YoeB is the ribonuclease toxin of a toxin-antitoxin pair in Enterobacterales, and the binder designed against it was a nanobody.

Target sequence: MPFSFDDAAARQNWEKGKSLSVPPAGMRKYHDWRRYVLGGRTPADAARLTGDMNYEQLRGNGNLYSVRLTQQHRVLFSVEGMTVKVLEIGGHY

Starting nanobody: QVQLVESGGGLVQAGGSLRLSCAASGSNLRLDDAGWYRQAPGKQRELVAAIPFFDFIEYADSVKGRFTLSRDNAKNTVYLQMNSLKPEDTAVYYCNVEGQRAYWGQGTQVTVSS

Modelled complex:
């Protein structure tokens, strides 16, 4: 069963202009990663296929993960069953 | 139950124009991350154009400057304006919407005669 992708929080941040601070190359990585996940890859495999995303599980919270968009920006997400739930696009490291 | 219905395909002479439409039918599907792919006989399906929920539009190099992707969220419809058509653009064109899952239309044939 492929993962589903829930980025409702990210869309709210986009409306507030937060995602606009991420350079186009970073948003391209987000789009590519999302496309791989929707195409049937795990979020980890999608990050590997997109490249240079430094997929990691965050310390102190076993259900919280990040992938890198730029040197300064990341995606914060959780994995809830078979759903990738995107919490923030463009957060600082 | 979500369905994507493509329309606007057909036969056109080289240099002509077509406008493809993709309407979402069913409840509440948003076209926030939509696009068009195409597949010619004997070739792999390729991305033509995509409009993600953020502001930049992705185009295949072969269609840049000739095709324009747009979206009307009020009508739940995505459009592909195809100008300066070439025989190489002949393919089945598929609408794609990427909500929580990926959705695909059944395709509409575009044939460009020389």
């Amino acid at each position: 069963m492929p993962f589903s992708f829930d980025d409702a929080a990210a869309r709210q941040n986009w409306e507030k202009g937060k995602s606009l601070s991420v350079p186009p190359a970073g948003m391209r990585k987000y789009h590519d990663w999302r496309r791989y996940v929707l195409g049937g890859r795990t979020p980890a495999d999608a990050a590997r296929l997109t490249g240079d995303m430094n997929y990691e599980q965050l310390r102190g919270n076993g259900n919280l993960y990040s992938v890198r968009l730029t040197q300064q920006h990341r995606v914060l997400f959780s994995v809830e069953g078979m759903t990738v739930k995107v919490l923030e696009i463009g957060g600082h490291y | 139950q979500v369905q994507l219905v493509e329309s606007g395909g057909g036969l056109v002479q080289a240099g002509g124009s077509l406008r493809l439409s993709c309407a979402a039918s069913g409840s509440n599907l948003r076209l926030d991350d939509a696009g068009w792919y195409r597949q010619a006989p004997g070739k792999q399906r390729e991305l033509v154009a995509a409009i993600p929920f953020f502001d930049f539009i992705e185009y295949a190099d072969s269609v840049k400057g000739r095709f324009t992707l747009s979206r009307d969220n009020a009508k739940n419809t995505v459009y592909l304006q195809m100008n300066s058509l070439k025989p190489e653009d002949t393919a089945v064109y598929y609408c794609n919407v990427e909500g929580q899952r990926a959705y695909w239309g059944q395709g509409t044939q575009v044939t460009v005669s020389s």

Residues are numbered sequentially along each chain, not by an antibody scheme. The target's site comprised a strand (S4 to D6), a helix bearing R11, W14 and E15, the loop residue L20, and a helical stretch from P24 to L38. All structures and effects on binding here were estimates from a prediction model, not measurements.

Trial 1 made F53N in the binder's CDR2, where the phenylalanine had packed against the target's R11, W14, M27 and Y30. The mutation was predicted to disfavor binding relative to the starting design. No reliable pose emerged, perhaps because a small polar amide could not cover this largely hydrophobic patch.

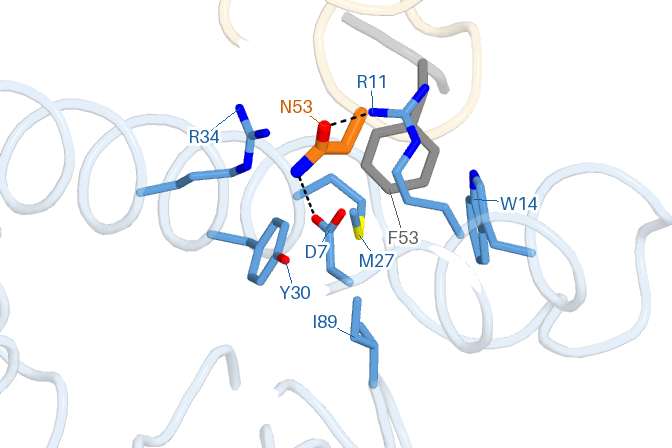
F53N near the target's R11, W14, M27 and Y30, with the old side chain gray, the new orange and target residues blue. Here and below, any dashes link polar atoms that lie close in one sampled model; the text goes by what most predictions agree on, which may be fewer bonds.

Trial 2 made Q100M in CDR3. The glutamine had rested on the target's F5 and shared a backbone hydrogen bond with it. The variant's modelled hold was stronger, and it became the current lead. Methionine kept both contacts and added packing on D6, while binder R101 gained a hydrogen bond to target S4. A flexible nonpolar chain probably lay better along this strand.

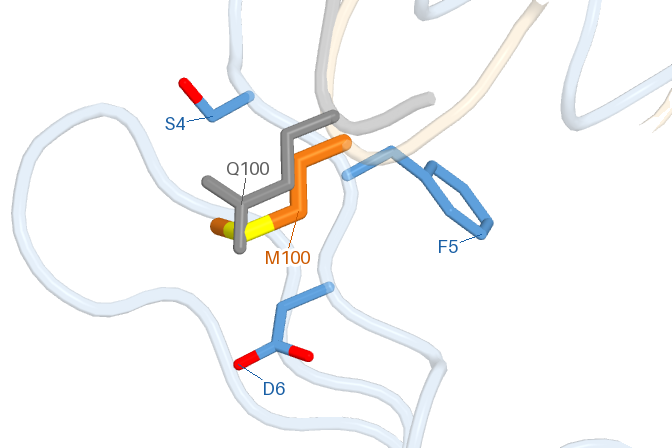
Q100M beside the target's S4, F5 and D6.

Trial 3 combined F54D, F56I and G99S. F54 had contacted the target's W14, M27 and H31, F56 its R28 and H31, and G99 had made a backbone hydrogen bond to R34. Relative to the current lead, the variant was predicted to bind better, and all three mutations were kept. D54 touched W14 and H31 and hydrogen-bonded to the latter, I56 packed on P24, and S99 preserved the bond to R34, although binder E98 lost its own backbone bond there. The new polar contact may have helped, but the credit could not be divided.

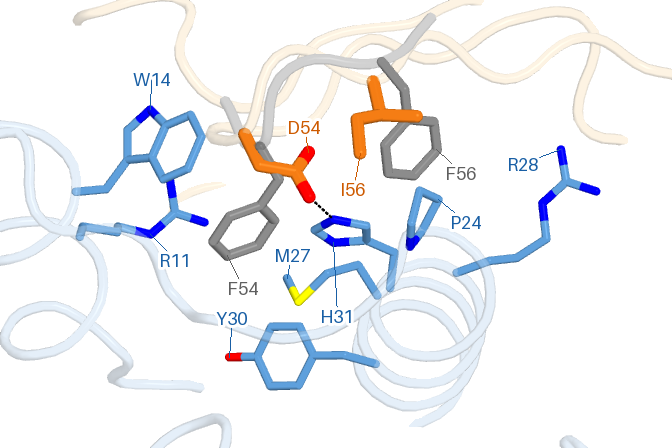
F54D and F56I among the target's W14, P24, M27, R28 and H31.

Trial 4 made R101I, replacing the arginine that hydrogen-bonded to target S4. Carrying it, the nanobody was predicted to be a much weaker binder than the current lead. The model found no dependable pose, so this design may have relied on that bond.

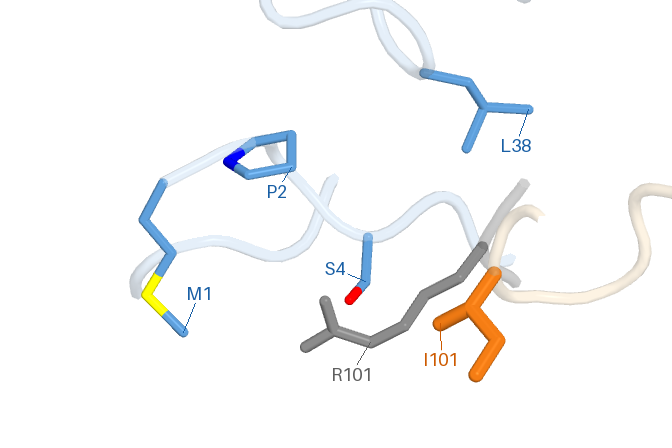
R101I overlaid on the earlier pose, near target S4 and L38.

Trial 5 combined D54T, S99Y and A102I. D54 had engaged the target's W14 and H31, S99 had bonded to R34, and A102 had only grazed L38. Modelling suggested far poorer binding. The complex could not be placed with confidence, and neither the lost carboxylate nor the added CDR3 bulk could be singled out.

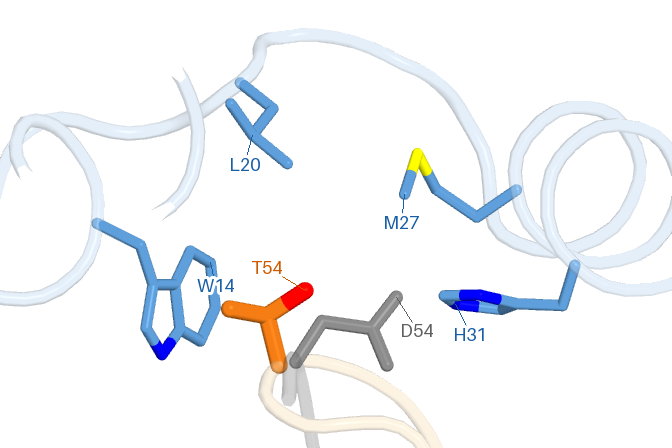
D54T overlaid on the earlier pose, near target W14 and H31.

Trial 6 combined P52L, S99G and M100G. P52 had leaned on target H31, S99 had bonded to R34, and M100 had lain along F5 and D6. Against the current lead, predicted binding was far weaker. The pose was uncertain; adjacent glycines may have loosened CDR3, although P52L could also have contributed.

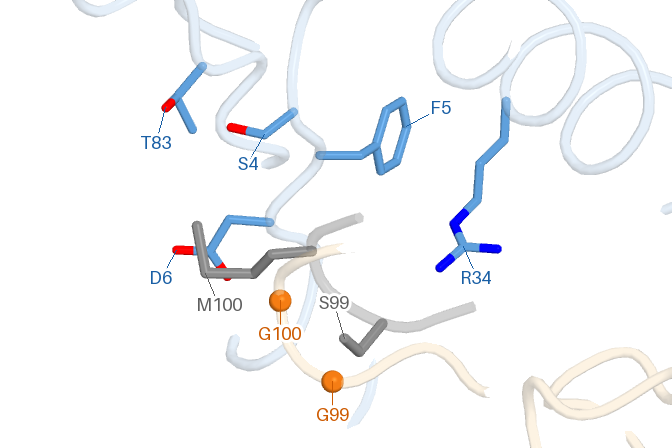
M100G and S99G near the target's F5, D6 and R34.

Trial 7 made P52Y, replacing the proline that sat against target H31. The mutation was predicted to favor binding strongly and was carried forward. Tyrosine kept the H31 packing and hydrogen-bonded to R35, while binder I56 gained contact with R28 and H31. Its long, hydroxyl-tipped ring probably spanned two neighboring helical turns as proline could not.

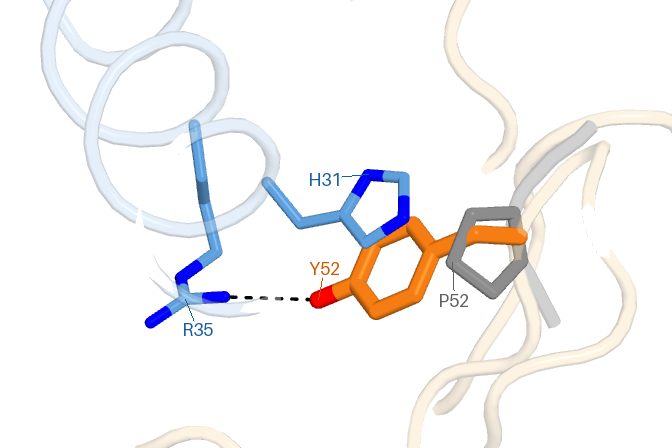
P52Y with the target's H31 and R35.

Trial 8 made D54F, restoring the starting residue where aspartate had touched target W14 and hydrogen-bonded to H31. The variant's computed hold was much weaker. Phenylalanine packed on W14 and M27 but could not make that bond. Binder F53 shifted from M27 to Y30, and I56 left H31. A small polar group apparently suited this spot better than a second ring.

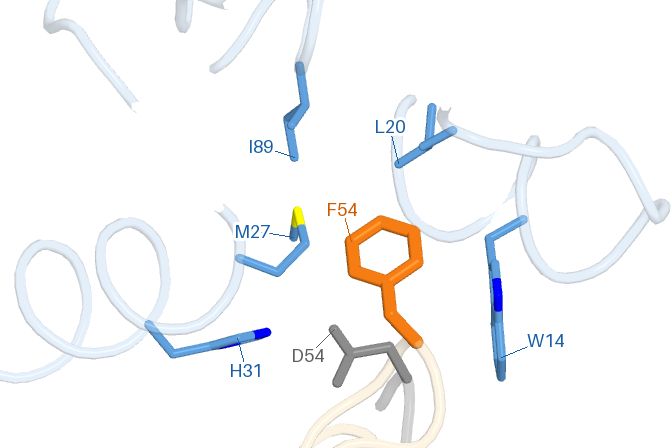
D54F near the target's W14, M27 and H31.

Trial 9 made F53V, where the ring had contacted the target's R11, W14, M27 and H31. Relative to the current lead, the variant was expected to bind far worse. The nanobody adopted a different pose, with valine on P24, M27 and R28. Valine was presumably too short to anchor the original arrangement.

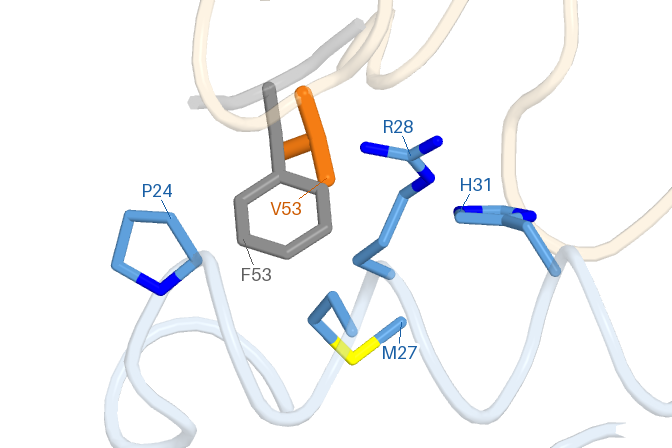
F53V, with the earlier binder overlaid on the new pose, near target P24, M27 and R28.

Trial 10 made I56V, trimming a side chain that had packed on the target's P24, M27, R28 and H31. With valine, the nanobody was predicted to be a much weaker binder. The residue kept no consistent target contact, suggesting that isoleucine's extra carbon was needed to reach the helix.

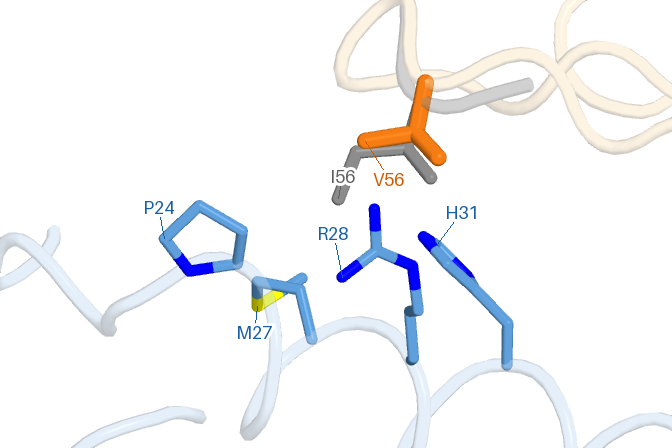
I56V facing the target's P24, M27, R28 and H31.

Trial 11 combined Y52T, E98T and R101W. Y52 had engaged target H31 and R35, E98 had formed a salt bridge with R34 and touched L38, and R101 had only brushed S4 and L38. The calculation suggested far poorer binding. No trustworthy pose resulted. Losing two polar partners of target arginines was a plausible cause, though tryptophan's bulk could not be excluded.

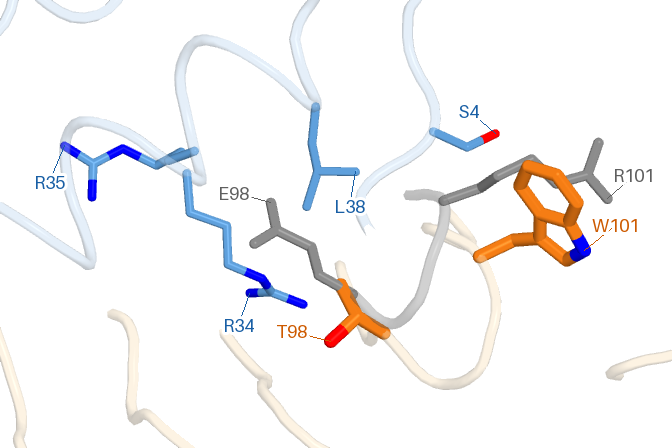
R101W and E98T overlaid on the earlier pose, near target S4, R34 and L38.

Trial 12 made E98F, replacing the glutamate that paired with target R34 and touched L38. Compared with the current lead, modelled binding was weaker. Phenylalanine packed on both residues, and binder Y52 added packing on R35, but these contacts apparently did not repay the lost salt bridge.

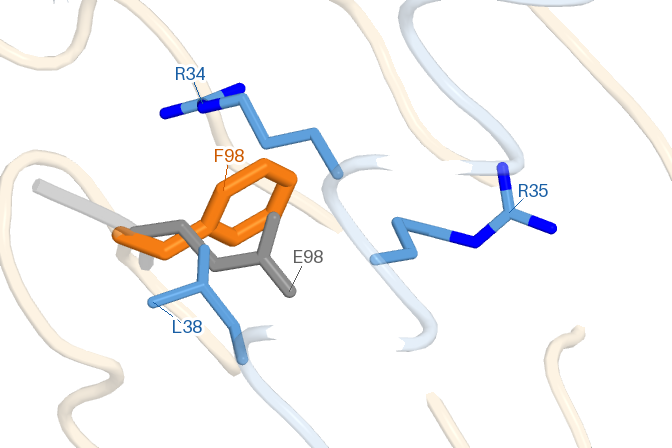
E98F near the target's R34, R35 and L38.

Trial 13 made F53L, at the ring lodged among the target's R11, W14, M27 and H31. The mutation was predicted to disfavor binding strongly. The model settled on no clear pose. Leucine is hydrophobic too, so the patch probably required the size or flat face of an aromatic ring.

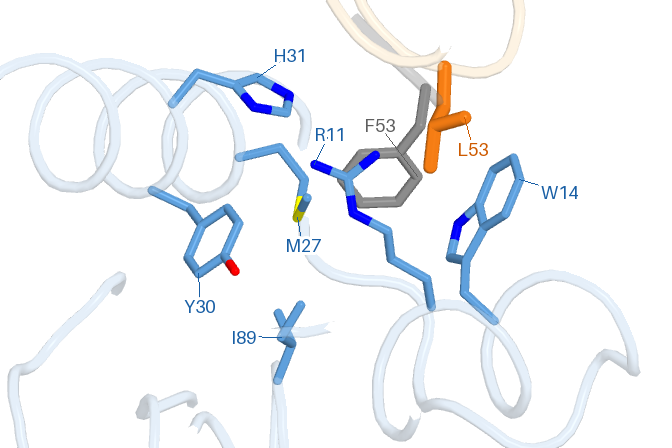
F53L overlaid on the earlier pose, near target R11, W14, M27 and H31.

Trial 14 combined Y52L, I56Y and M100G. Y52 had contacted target H31 and R35, I56 the helix from P24 to H31, and M100 the strand at F5 and D6. The variant's predicted hold was far weaker. Its placement was unreliable, and with three contact residues changed together, none could be blamed alone.

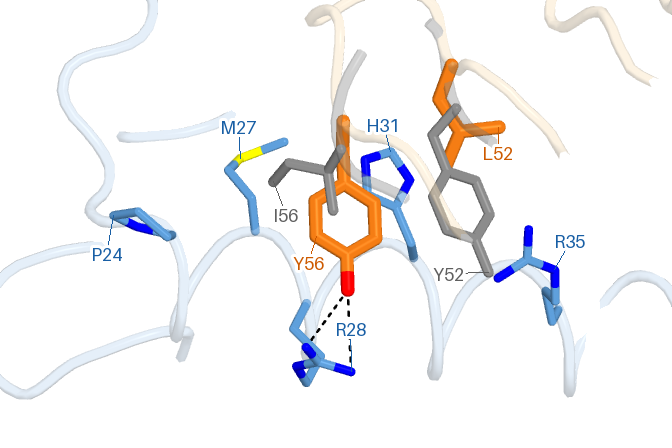
I56Y and Y52L near the target's P24, R28, H31 and R35.

Trial 15 made F53S, replacing the phenylalanine that met target R11, W14, M27 and H31. Relative to the current lead, it was predicted to bind far worse. No credible pose formed. Like asparagine, valine and leucine, serine probably left too much of the patch uncovered.

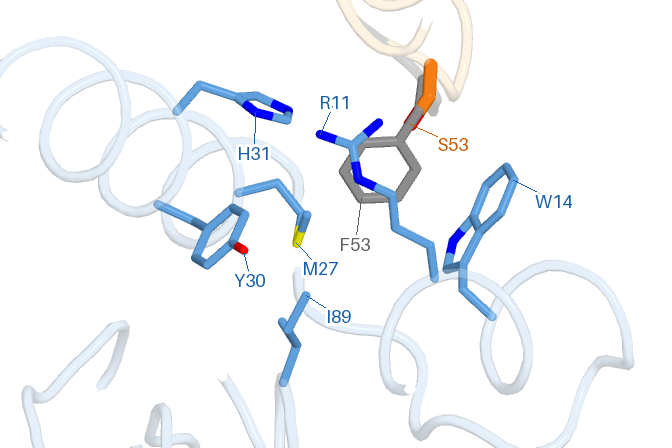
F53S overlaid on the earlier pose, near target R11, W14, M27 and H31.

Trial 16 made M100I. Methionine had packed on target F5 and D6 and shared a backbone bond with F5. Carrying isoleucine, the nanobody was expected to be a weaker binder. The backbone bond and D6 contact survived, but packing on F5 disappeared, perhaps because the shorter, branched chain could not follow methionine's path.

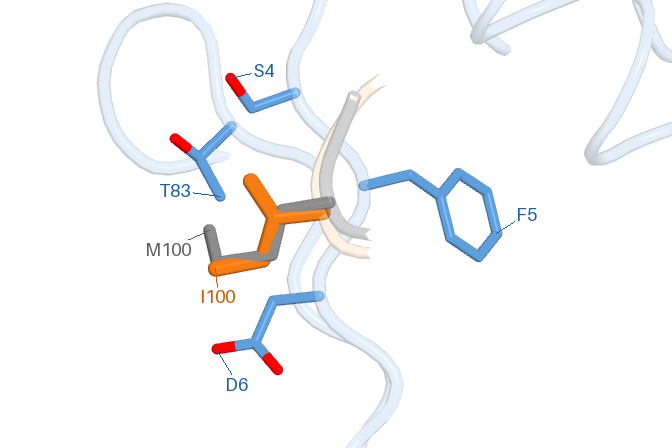
M100I beside the target's S4, F5 and D6.

Trial 17 made D54G, removing the side chain that touched target W14 and hydrogen-bonded to H31. Modelling pointed to much poorer binding. Glycine made no lasting contact, and binder I56 lost its contact with H31. As with D54F, the missing hydrogen bond was a likely cause, here possibly compounded by a floppier loop.

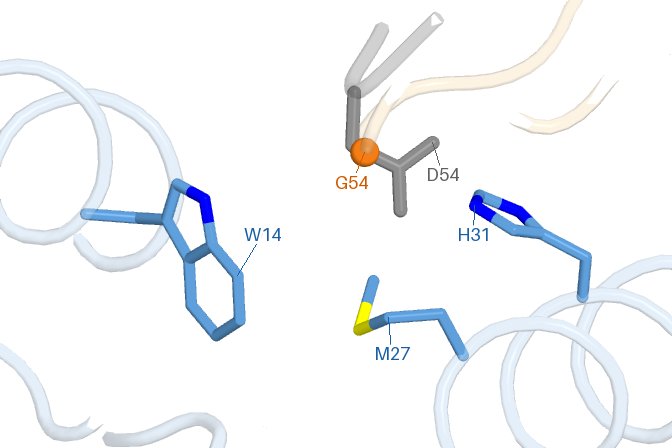
D54G near the target's W14, M27 and H31.

Trial 18 made R101I again, now in a design whose arginine only skimmed target S4 and L38. Against the current lead, predicted binding was stronger, and the mutation was kept. Isoleucine packed on S4. Elsewhere, binder L31 gained a backbone bond to R11 and packing on E15, while F53 traded M27 for L20. The background differed from trial 4 only by P52Y; with its S4 hydrogen bond already gone, the arginine had probably become dispensable.

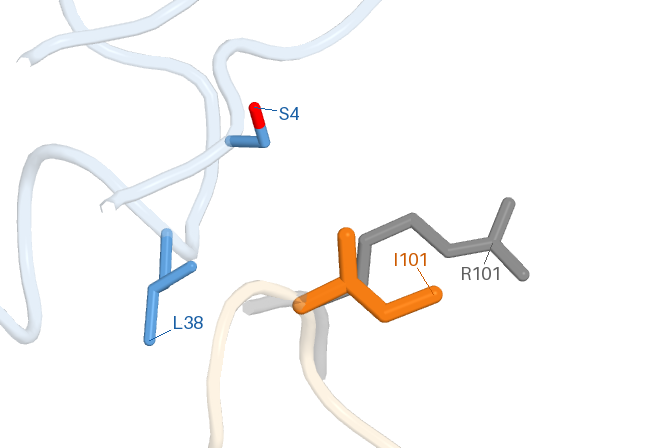
R101I near the target's S4 and L38.

Trial 19 made L31F in CDR1, where leucine had packed on target R11 and E15 and made a backbone bond to R11. The mutation was predicted to disfavor binding strongly. Phenylalanine retained only E15, while in CDR3, E98 left L38, and S99 and M100 lost their backbone bonds to R34 and F5. The larger ring may have tilted the whole nanobody.

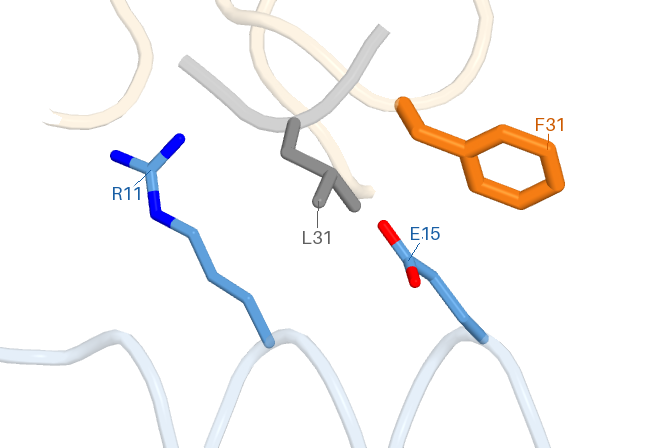
L31F near the target's R11 and E15.

The best design overall came from trial 18 and carried P52Y, F54D, F56I, G99S, Q100M and R101I. It had a confidently modelled interface and was predicted to bind far better than the start.

Final nanobody: QVQLVESGGGLVQAGGSLRLSCAASGSNLRLDDAGWYRQAPGKQRELVAAIYFDDIIEYADSVKGRFTLSRDNAKNTVYLQMNSLKPEDTAVYYCNVESMIAYWGQGTQVTVSS

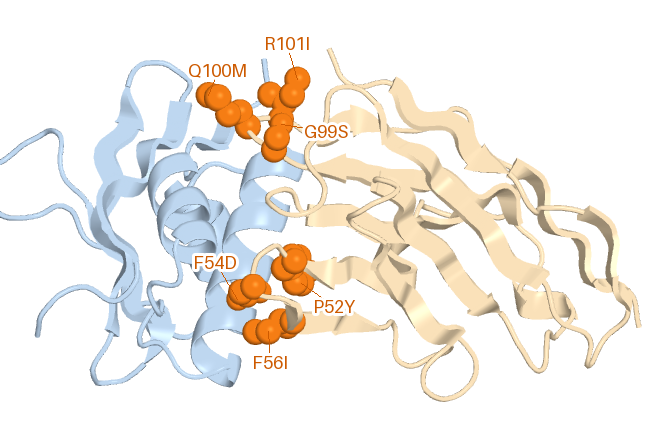
The final complex, with the target pale blue, the binder pale orange and side chains changed from the start as orange spheres.

The predictions favored a CDR2 fitted closely to the target's helices: phenylalanine at 53 against R11, W14, L20 and H31, tyrosine at 52 reaching R35, aspartate at 54 hydrogen-bonding to H31, and isoleucine at 56 spanning P24 to H31. In CDR3 they favored glutamate at 98 opposite R34, flexible methionine at 100 along F5 and D6, and, once Y52 was present, isoleucine at 101 on S4. CDR1 did better with leucine than phenylalanine at 31. Binder R30, D33 and E58, never varied, supplied salt bridges to target E15, to R11 and R34, and to R35, respectively, although E58 also lay near the like-charged target D32.

The changes to avoid, by these predictions, were smaller nonaromatic residues at 53, glycine or phenylalanine at 54, shortening at 56, loss of the charge at 98 and a short, branched chain at 100. Position 101 showed that a mutation's predicted value could depend on the rest of the interface.